# Refining a nanobody against a Paraflavitalea AraC family regulator

The target was an AraC family transcriptional regulator from Paraflavitalea, possibly a single domain of the full protein. Its binding site was mostly helical, with hydrophobic side chains bordered by polar ones and short stretches of loop.

Target sequence: MKEVSTLSHQDLEKVLEAARIIENNLKYHYRIPELAEKLLINKNKLKEDFKTAFGIGPYAFLLQKRLEKAKILLMADVNIRSIALSLGFVGYHAETNFIKFFKKNMHQPPAAWRRDQLKNGRIEEANKQSA

Starting nanobody: QVQLVESGGGLVRTGGSLRLSCAASGSTFGFYLTKWYRQAPGLQREWIATILPGGHVYYASSVEGRFTGSRENEETVYLYLNNLEPEDTAVYYCEVVDVSTGESYWGQGTQVTVSS

Co-folded model of the target and the binder:
């Protein structure tokens, strides 16, 4: 019995390119038809192949990459509003929407998370010096 | 910084089975390709399987139908070796490749020995 969602090597290359396109511009939300047009692939096939390769769809992938970038920027002491704007949260409520997004995924607000990471970093540095 | 530990190798008779594991540790939970290779004495390293972040698996023709790869979670993948033959005797390695950066990490290998 053959699997319905066979993923060829050529199709995998297109999915990986889709992921690169998304990751290279986290501020912009590429829609599936737009990605499919850029990659010369059927939109339903791109949707299926991306899910097969990554376990999540392109939008969920974008959000996870935004979250990863947010953590990097928080540890670099970038202010919360600047982070929000750089990751595609726009308008008057940009900062608030970013905070809700971060809290939903990390189970605490960005500022609290940063404080906890800095506390853990001081603990780790103390342990290295005592070794 | 990703560290890999392969395990599950050993001595088994022809027709036997083993489960190999590749466990990545460290602070990073990204999207990784996990590739399995094997190297028999005096031969070049042979690619045998690739496990995608979503769990889809590609196999080399030499092992298709006998070996099964699976992803348990972001850190751990398994390779089930079934119906083993003496020609499967090798050191089995995993390579983890970060999809975003292309960086790869290698384990130290686990020995599989199949006796007649």
């Amino acid at each position: 019995m053959k699997e319905v969602s066979t993923l060829s090597h050529q199709d995998l290359e297109k999915v990986l390119e889709a992921a690169r396109i998304i990751e290279n511009n986290l501020k912009y939300h590429y829609r599936i038809p737009e990605l499919a047009e850029k990659l010369l692939i059927n939109k339903n096939k791109l949707k299926e192949d991306f899910k097969t390769a990554f376990g999540i769809g392109p939008y969920a992938f974008l959000l996870q990459k935004r979250l990863e970038k947010a953590k990097i920027l928080l540890m670099a002491d970038v202010n919360i509003r600047s982070i929000a704007l750089s990751l595609g949260f726009v308008g008057y409520h940009a900062e608030t929407n970013f905070i809700k997004f971060f809290k939903k995924n990390m189970h605490q607000p960005p500022a609290a998370w940063r404080r906890d990471q800095l506390k853990n970093g001081r603990i780790e540095e103390a342990n290295k010096q005592s070794a | 910084q990703v560290q890999l530990v392969e395990s599950g190798g050993g001595l088994v008779r022809t027709g036997g089975s083993l489960r190999l594991s590749c466990a990545a540790s460290g602070s990073t939970f990204g999207f990784y390709l996990t590739k399995w290779y094997r190297q028999a004495p005096g031969l070049q390293r042979e690619w045998i399987a690739t496990i995608l972040p979503g769990g889809h698996v590609y196999y080399a023709s030499s092992v298709e139908g006998r070996f099964t790869g699976s992803r348990e979670n972001e850190e751990t993948v398994y390779l089930y070796l079934n119906n083993l033959e003496p020609e499967d005797t090798a050191v089995y390695y995993c390579e983890v490749v970060d999809v975003s950066t292309g960086e790869s990490y290698w384990g130290q290998g686990t020995q599989v020995t199949v006796s007649s």

All structures and binding outcomes here were computed, with no measurements behind them. Residues are numbered sequentially along each chain, without an antibody numbering scheme.

At the start, the binder's CDR1 placed Phe31 against target Phe54, Ile56, Phe61, Gln64 and Lys65. CDR2 covered target Leu7, Leu12 and Thr52 through Phe54. In CDR3, Val99 met target Leu16 and Phe54, while Ser100 hydrogen-bonded to target Glu23 and Lys65. Each design was built from, and compared with, the best so far, called the incumbent.

## Design 1: P53L

The P53L variant was predicted to bind far less readily than the starting nanobody. In CDR2, Pro53 had rested against target Phe54, but with leucine there was no reliable pose to inspect. Proline's ring restricts the backbone and may have held the loop in a shape that suited the site. The starting design remained the incumbent.

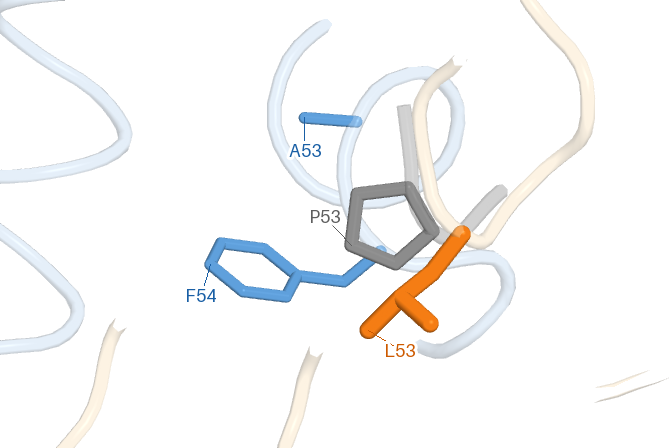
P53L overlaid on the earlier pose near target Ala53 and Phe54, with the old side chain gray, the new one orange and target residues blue. These views use one predicted model apiece and draw its polar contacts as dashes; the text follows the consensus of the predictions, so the two can differ.

## Design 2: Y58F

Adding Y58F to the binder tightened predicted binding. Tyr58 in CDR2 had touched target Leu7 and Leu12 and hydrogen-bonded to the Leu7 backbone. Phenylalanine gave up that bond, kept both leucine contacts and also reached target Ser8 and His9. Losing the hydroxyl perhaps let the ring settle more comfortably on this partly hydrophobic patch. Y58F was carried forward.

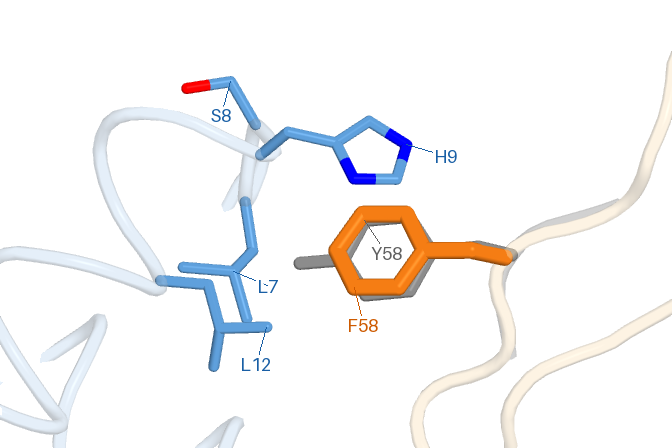
Y58F beside target Leu7, Ser8, His9 and Leu12.

## Design 3: G102E

G102E made what was predicted to be a much poorer binder than the incumbent. Gly102 in CDR3 had no consistent contact with the target, and the variant could not be placed with confidence, so contacts did not explain the loss. Glycine stayed.

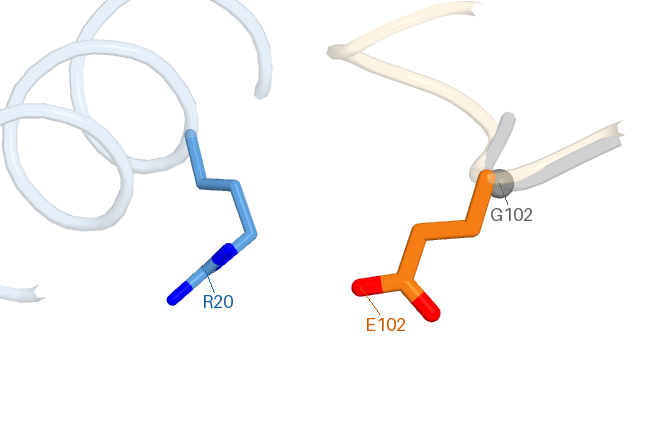
G102E overlaid on the earlier pose near target Arg20.

## Design 4: G54A+H56Y

G54A+H56Y came out a winner for predicted binding. In CDR2, Ala54 preserved glycine's backbone-to-backbone hydrogen bond with target Ala53 and added packing against target Phe54. Tyr56 kept histidine's contacts with target Leu7 and Thr52 and gained a hydrogen bond to the Leu7 backbone. The binder's framework residue Trp47 also came to rest on target His9.

A methyl group could have filled a small gap, and tyrosine's longer reach could have suited the target loop, but neither substitution was tested alone. Both entered the incumbent.

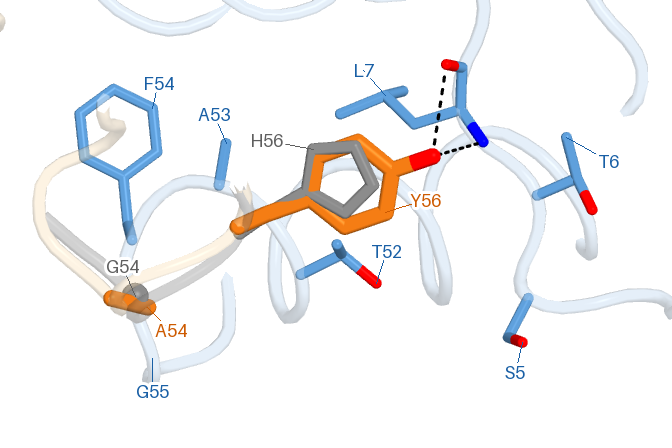
G54A+H56Y with target Leu7, Thr52, Ala53, Phe54 and their neighbors.

## Design 5: F31Y+S100R

With F31Y+S100R, the nanobody was expected to associate far less readily than the incumbent. Binder Phe31 had occupied the patch around target Phe54 and Phe61, and binder Ser100 had bonded to target Glu23 and Lys65. No dependable pose emerged for the variant. A long, positive arginine might have crowded or repelled Lys65, although its effect could not be separated from that of the new tyrosine hydroxyl. Neither was kept.

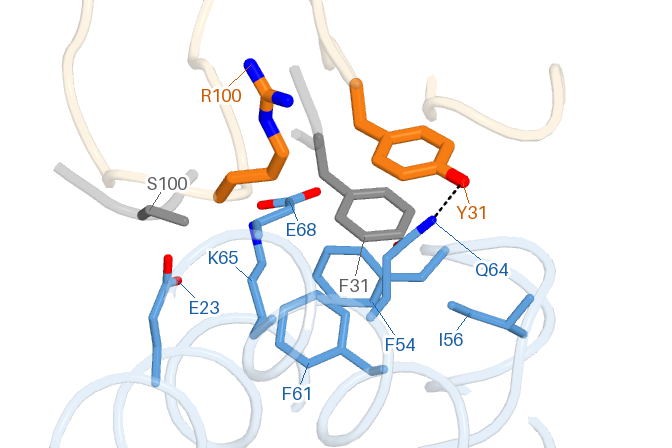
F31Y+S100R amid target residues including Glu23, Phe54, Phe61 and Lys65.

## Design 6: F58M

Introducing F58M strengthened modelled binding. Binder Phe58 had contacted target Leu7, Ser8, His9 and Leu12, whereas methionine touched only His9. The shorter contact list did not account for the gain, though a flexible, nonpolar chain may have fitted more easily than a rigid ring. Met58 joined Ala54 and Tyr56 in the incumbent.

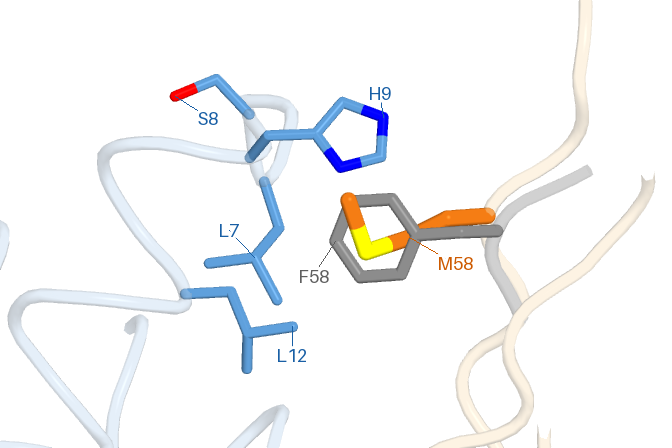
F58M beside target Leu7, Ser8, His9 and Leu12.

## Design 7: G102E

G102E, tried again in this newer background, was predicted to be on par with the incumbent. Where glycine had made no lasting contact, glutamate lay against target Arg20 and formed a salt bridge with it. Exposed charge pairs often gain little because both partners must shed water. The contrast with Design 3 suggested that the substitution's effect depended on the rest of the binder. It was not adopted.

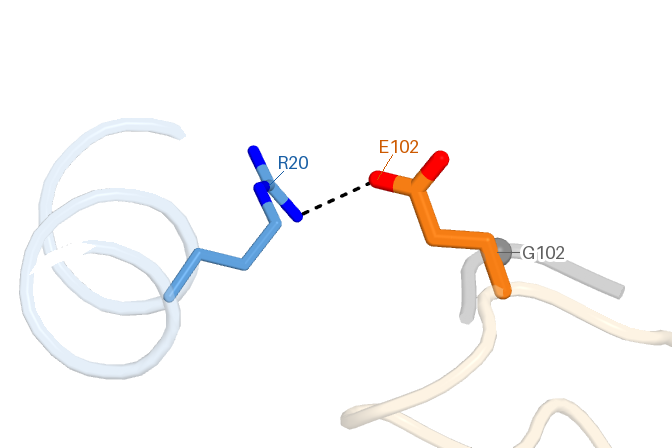
G102E next to target Arg20.

## Design 8: A54V+S100Y

A54V+S100Y lost heavily in predicted binding. Binder Ala54 had sat against target Ala53 and Phe54, and binder Ser100 had hydrogen-bonded to target Glu23. The variant had no trustworthy pose. Both substitutions enlarged a small interface residue, so crowding at either was plausible. The incumbent stood.

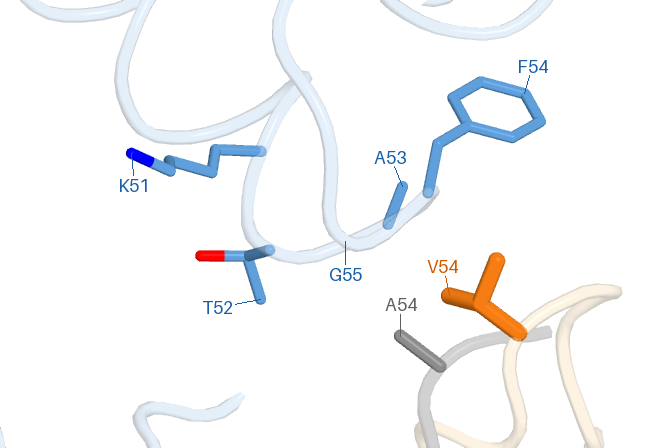
A54V alongside target Lys51 through Gly55.

## Design 9: F31Y+L33V

The F31Y+L33V variant was computed to bind about as readily as the incumbent. In CDR1, Tyr31 retained phenylalanine's contacts with target Phe54, Phe61, Gln64 and Lys65 and added a hydrogen bond to Gln64. Val33 pressed against target Leu16, which leucine had only grazed. Elsewhere, binder Met58 gained contact with target Leu7, while binder Tyr56 lost its bond to that residue's backbone.

These gains and losses may have cancelled, and the pair was set aside. Tolerance of Tyr31 here cast suspicion on S100R in Design 5, without proving it responsible.

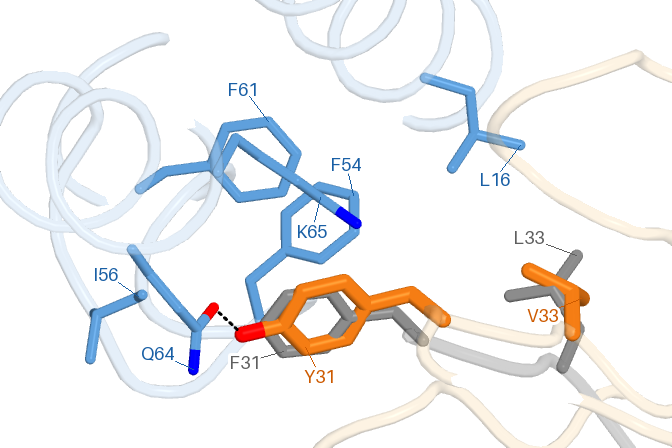
F31Y+L33V with target residues including Leu16, Phe54, Phe61 and Gln64.

## Design 10: Y56K

Putting Y56K into the binder made predicted binding much weaker. Lysine still touched target Thr52 but lost tyrosine's packing and backbone hydrogen bond with target Leu7. A firmer contact between binder Leu33 and target Leu16 did not compensate. A flexible, charged chain apparently could not replace a broad ring that held its hydroxyl toward the target loop. Tyr56 was retained.

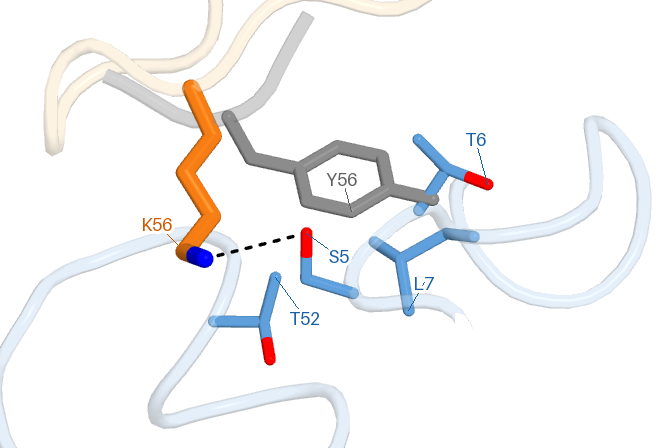
Y56K near target Ser5, Thr6, Leu7 and Thr52.

## Design 11: F31L+M58F

F31L+M58F was expected to give a far poorer binder than the incumbent. Binder Phe31 had lain against target Phe54, Phe61, Gln64 and Lys65, and binder Met58 against target His9, but the variant's placement was uncertain. Leucine may have covered the aromatic patch less well. However, M58F also reversed an earlier gain, so the blame could not be given to F31L alone. Both were dropped.

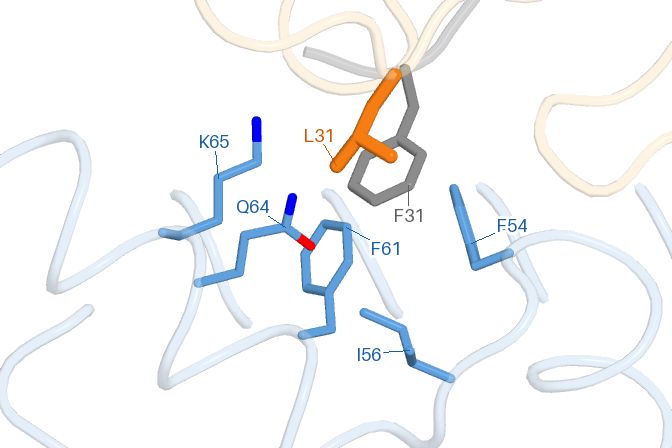
F31L among target Phe54, Ile56, Phe61, Gln64 and Lys65.

## Design 12: M58H

M58H was a loser by a wide margin in modelled binding. Histidine contacted target His9 just as methionine had, so the contacts offered no explanation. Polarity was one possibility, since phenylalanine had beaten tyrosine here and methionine had now beaten histidine. Met58 stayed.

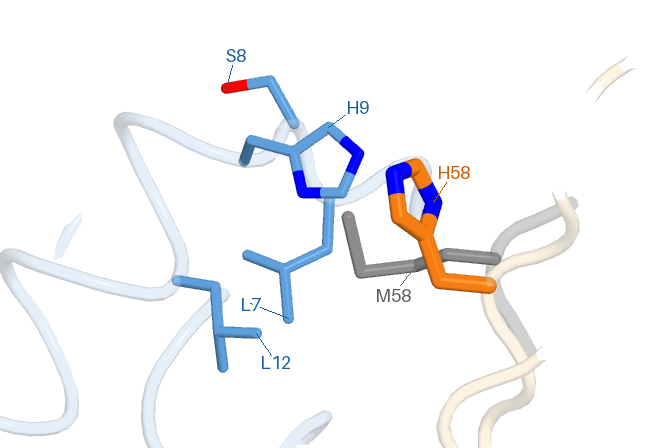
M58H beside target Leu7, Ser8, His9 and Leu12.

## Design 13: P53I+Y56Q

The nanobody bearing P53I+Y56Q was predicted to associate much less readily than the incumbent. Binder Pro53 had met target Phe54, and binder Tyr56 had engaged target Leu7 and Thr52. Their replacements yielded no convincing pose. Single substitutions at each position had already fared badly, so losing either the proline's rigidity or the aromatic ring could have mattered. The pair was discarded.

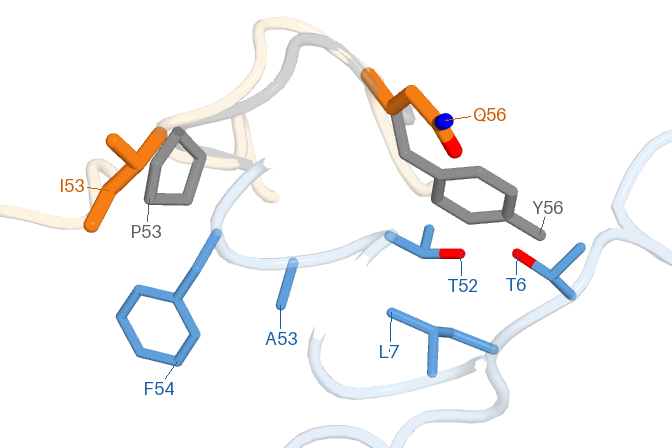
P53I+Y56Q with target Thr6, Leu7, Thr52, Ala53 and Phe54.

## Design 14: L33I

Adding L33I left predicted binding essentially unchanged. Isoleucine in CDR1 turned a glancing contact with target Leu16 into steady packing, as valine had in Design 9. Closer contact there seemed to be worth little, and the incumbent kept Leu33.

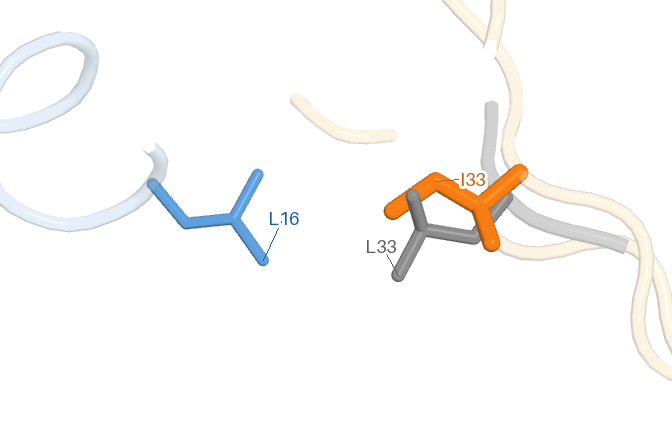
L33I next to target Leu16.

## Design 15: A54Y

A54Y produced a far worse predicted binder than the incumbent. Alanine had tucked against target Phe54 while its backbone bonded to target Ala53, and the tyrosine variant could not be positioned reliably. Such a close approach between backbones probably left little room for bulk, a reading also consistent with the valine in Design 8. Alanine was kept.

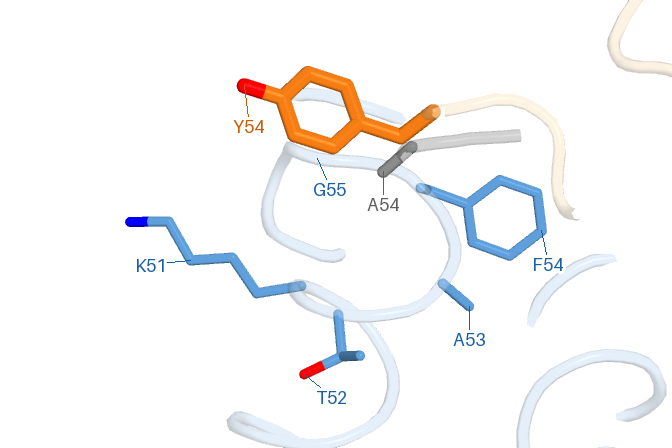
A54Y alongside target Lys51 through Gly55.

## Design 16: G30N

G30N counted as neutral for computed binding. Like glycine before it, asparagine in CDR1 only brushed target Lys65 and Glu68, and its amide found no hydrogen-bond partner on the target. It was not carried forward.

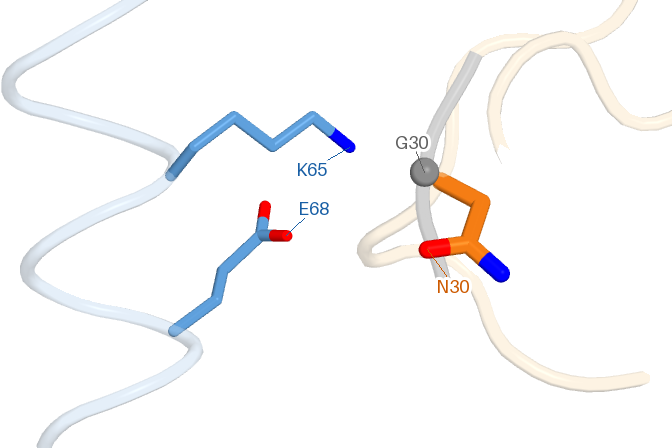
G30N near target Lys65 and Glu68.

## The final nanobody

The best overall was Design 6, which differed from the start by G54A+H56Y+Y58M, all in CDR2. It was predicted to bind far better than the starting nanobody, and its interface was modelled with confidence.

Final sequence: QVQLVESGGGLVRTGGSLRLSCAASGSTFGFYLTKWYRQAPGLQREWIATILPAGYVMYASSVEGRFTGSRENEETVYLYLNNLEPEDTAVYYCEVVDVSTGESYWGQGTQVTVSS

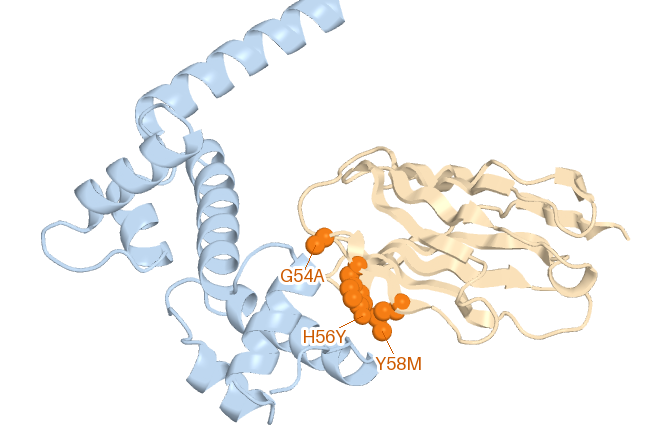
The whole final complex, with the target pale blue, the binder pale orange and side chains that differ from the start as orange spheres.

## What this target wants from a binder

The predictions favored a hydrophobic cluster around target Phe54, formed by binder Phe31, Pro53, Ala54 and Val99. They supported proline at binder position 53, a small residue at 54 that preserved the backbone bond to target Ala53, and, less certainly, an aromatic ring at 31. Binder Val99 was never varied, nor were Leu52 and Trp47, which covered target Leu12, Ala53 and His9 between them.

Toward the target's N terminus, the preferred binder residues were Tyr56, bonding to the backbone of target Leu7, and a nonpolar residue at 58, with methionine the best tried. Binder Ser100 gave target Glu23 a small polar partner, although its larger replacements were tested only in pairs.

The predictions argued against replacing binder Pro53, adding bulk at 54, or using lysine at 56 or histidine at 58. Positions 30 and 33 tolerated the changes tried without benefit, and glutamate at 102 was neutral at best. Overall, they favored a well-fitted CDR2 over extra contacts at the edge of the site.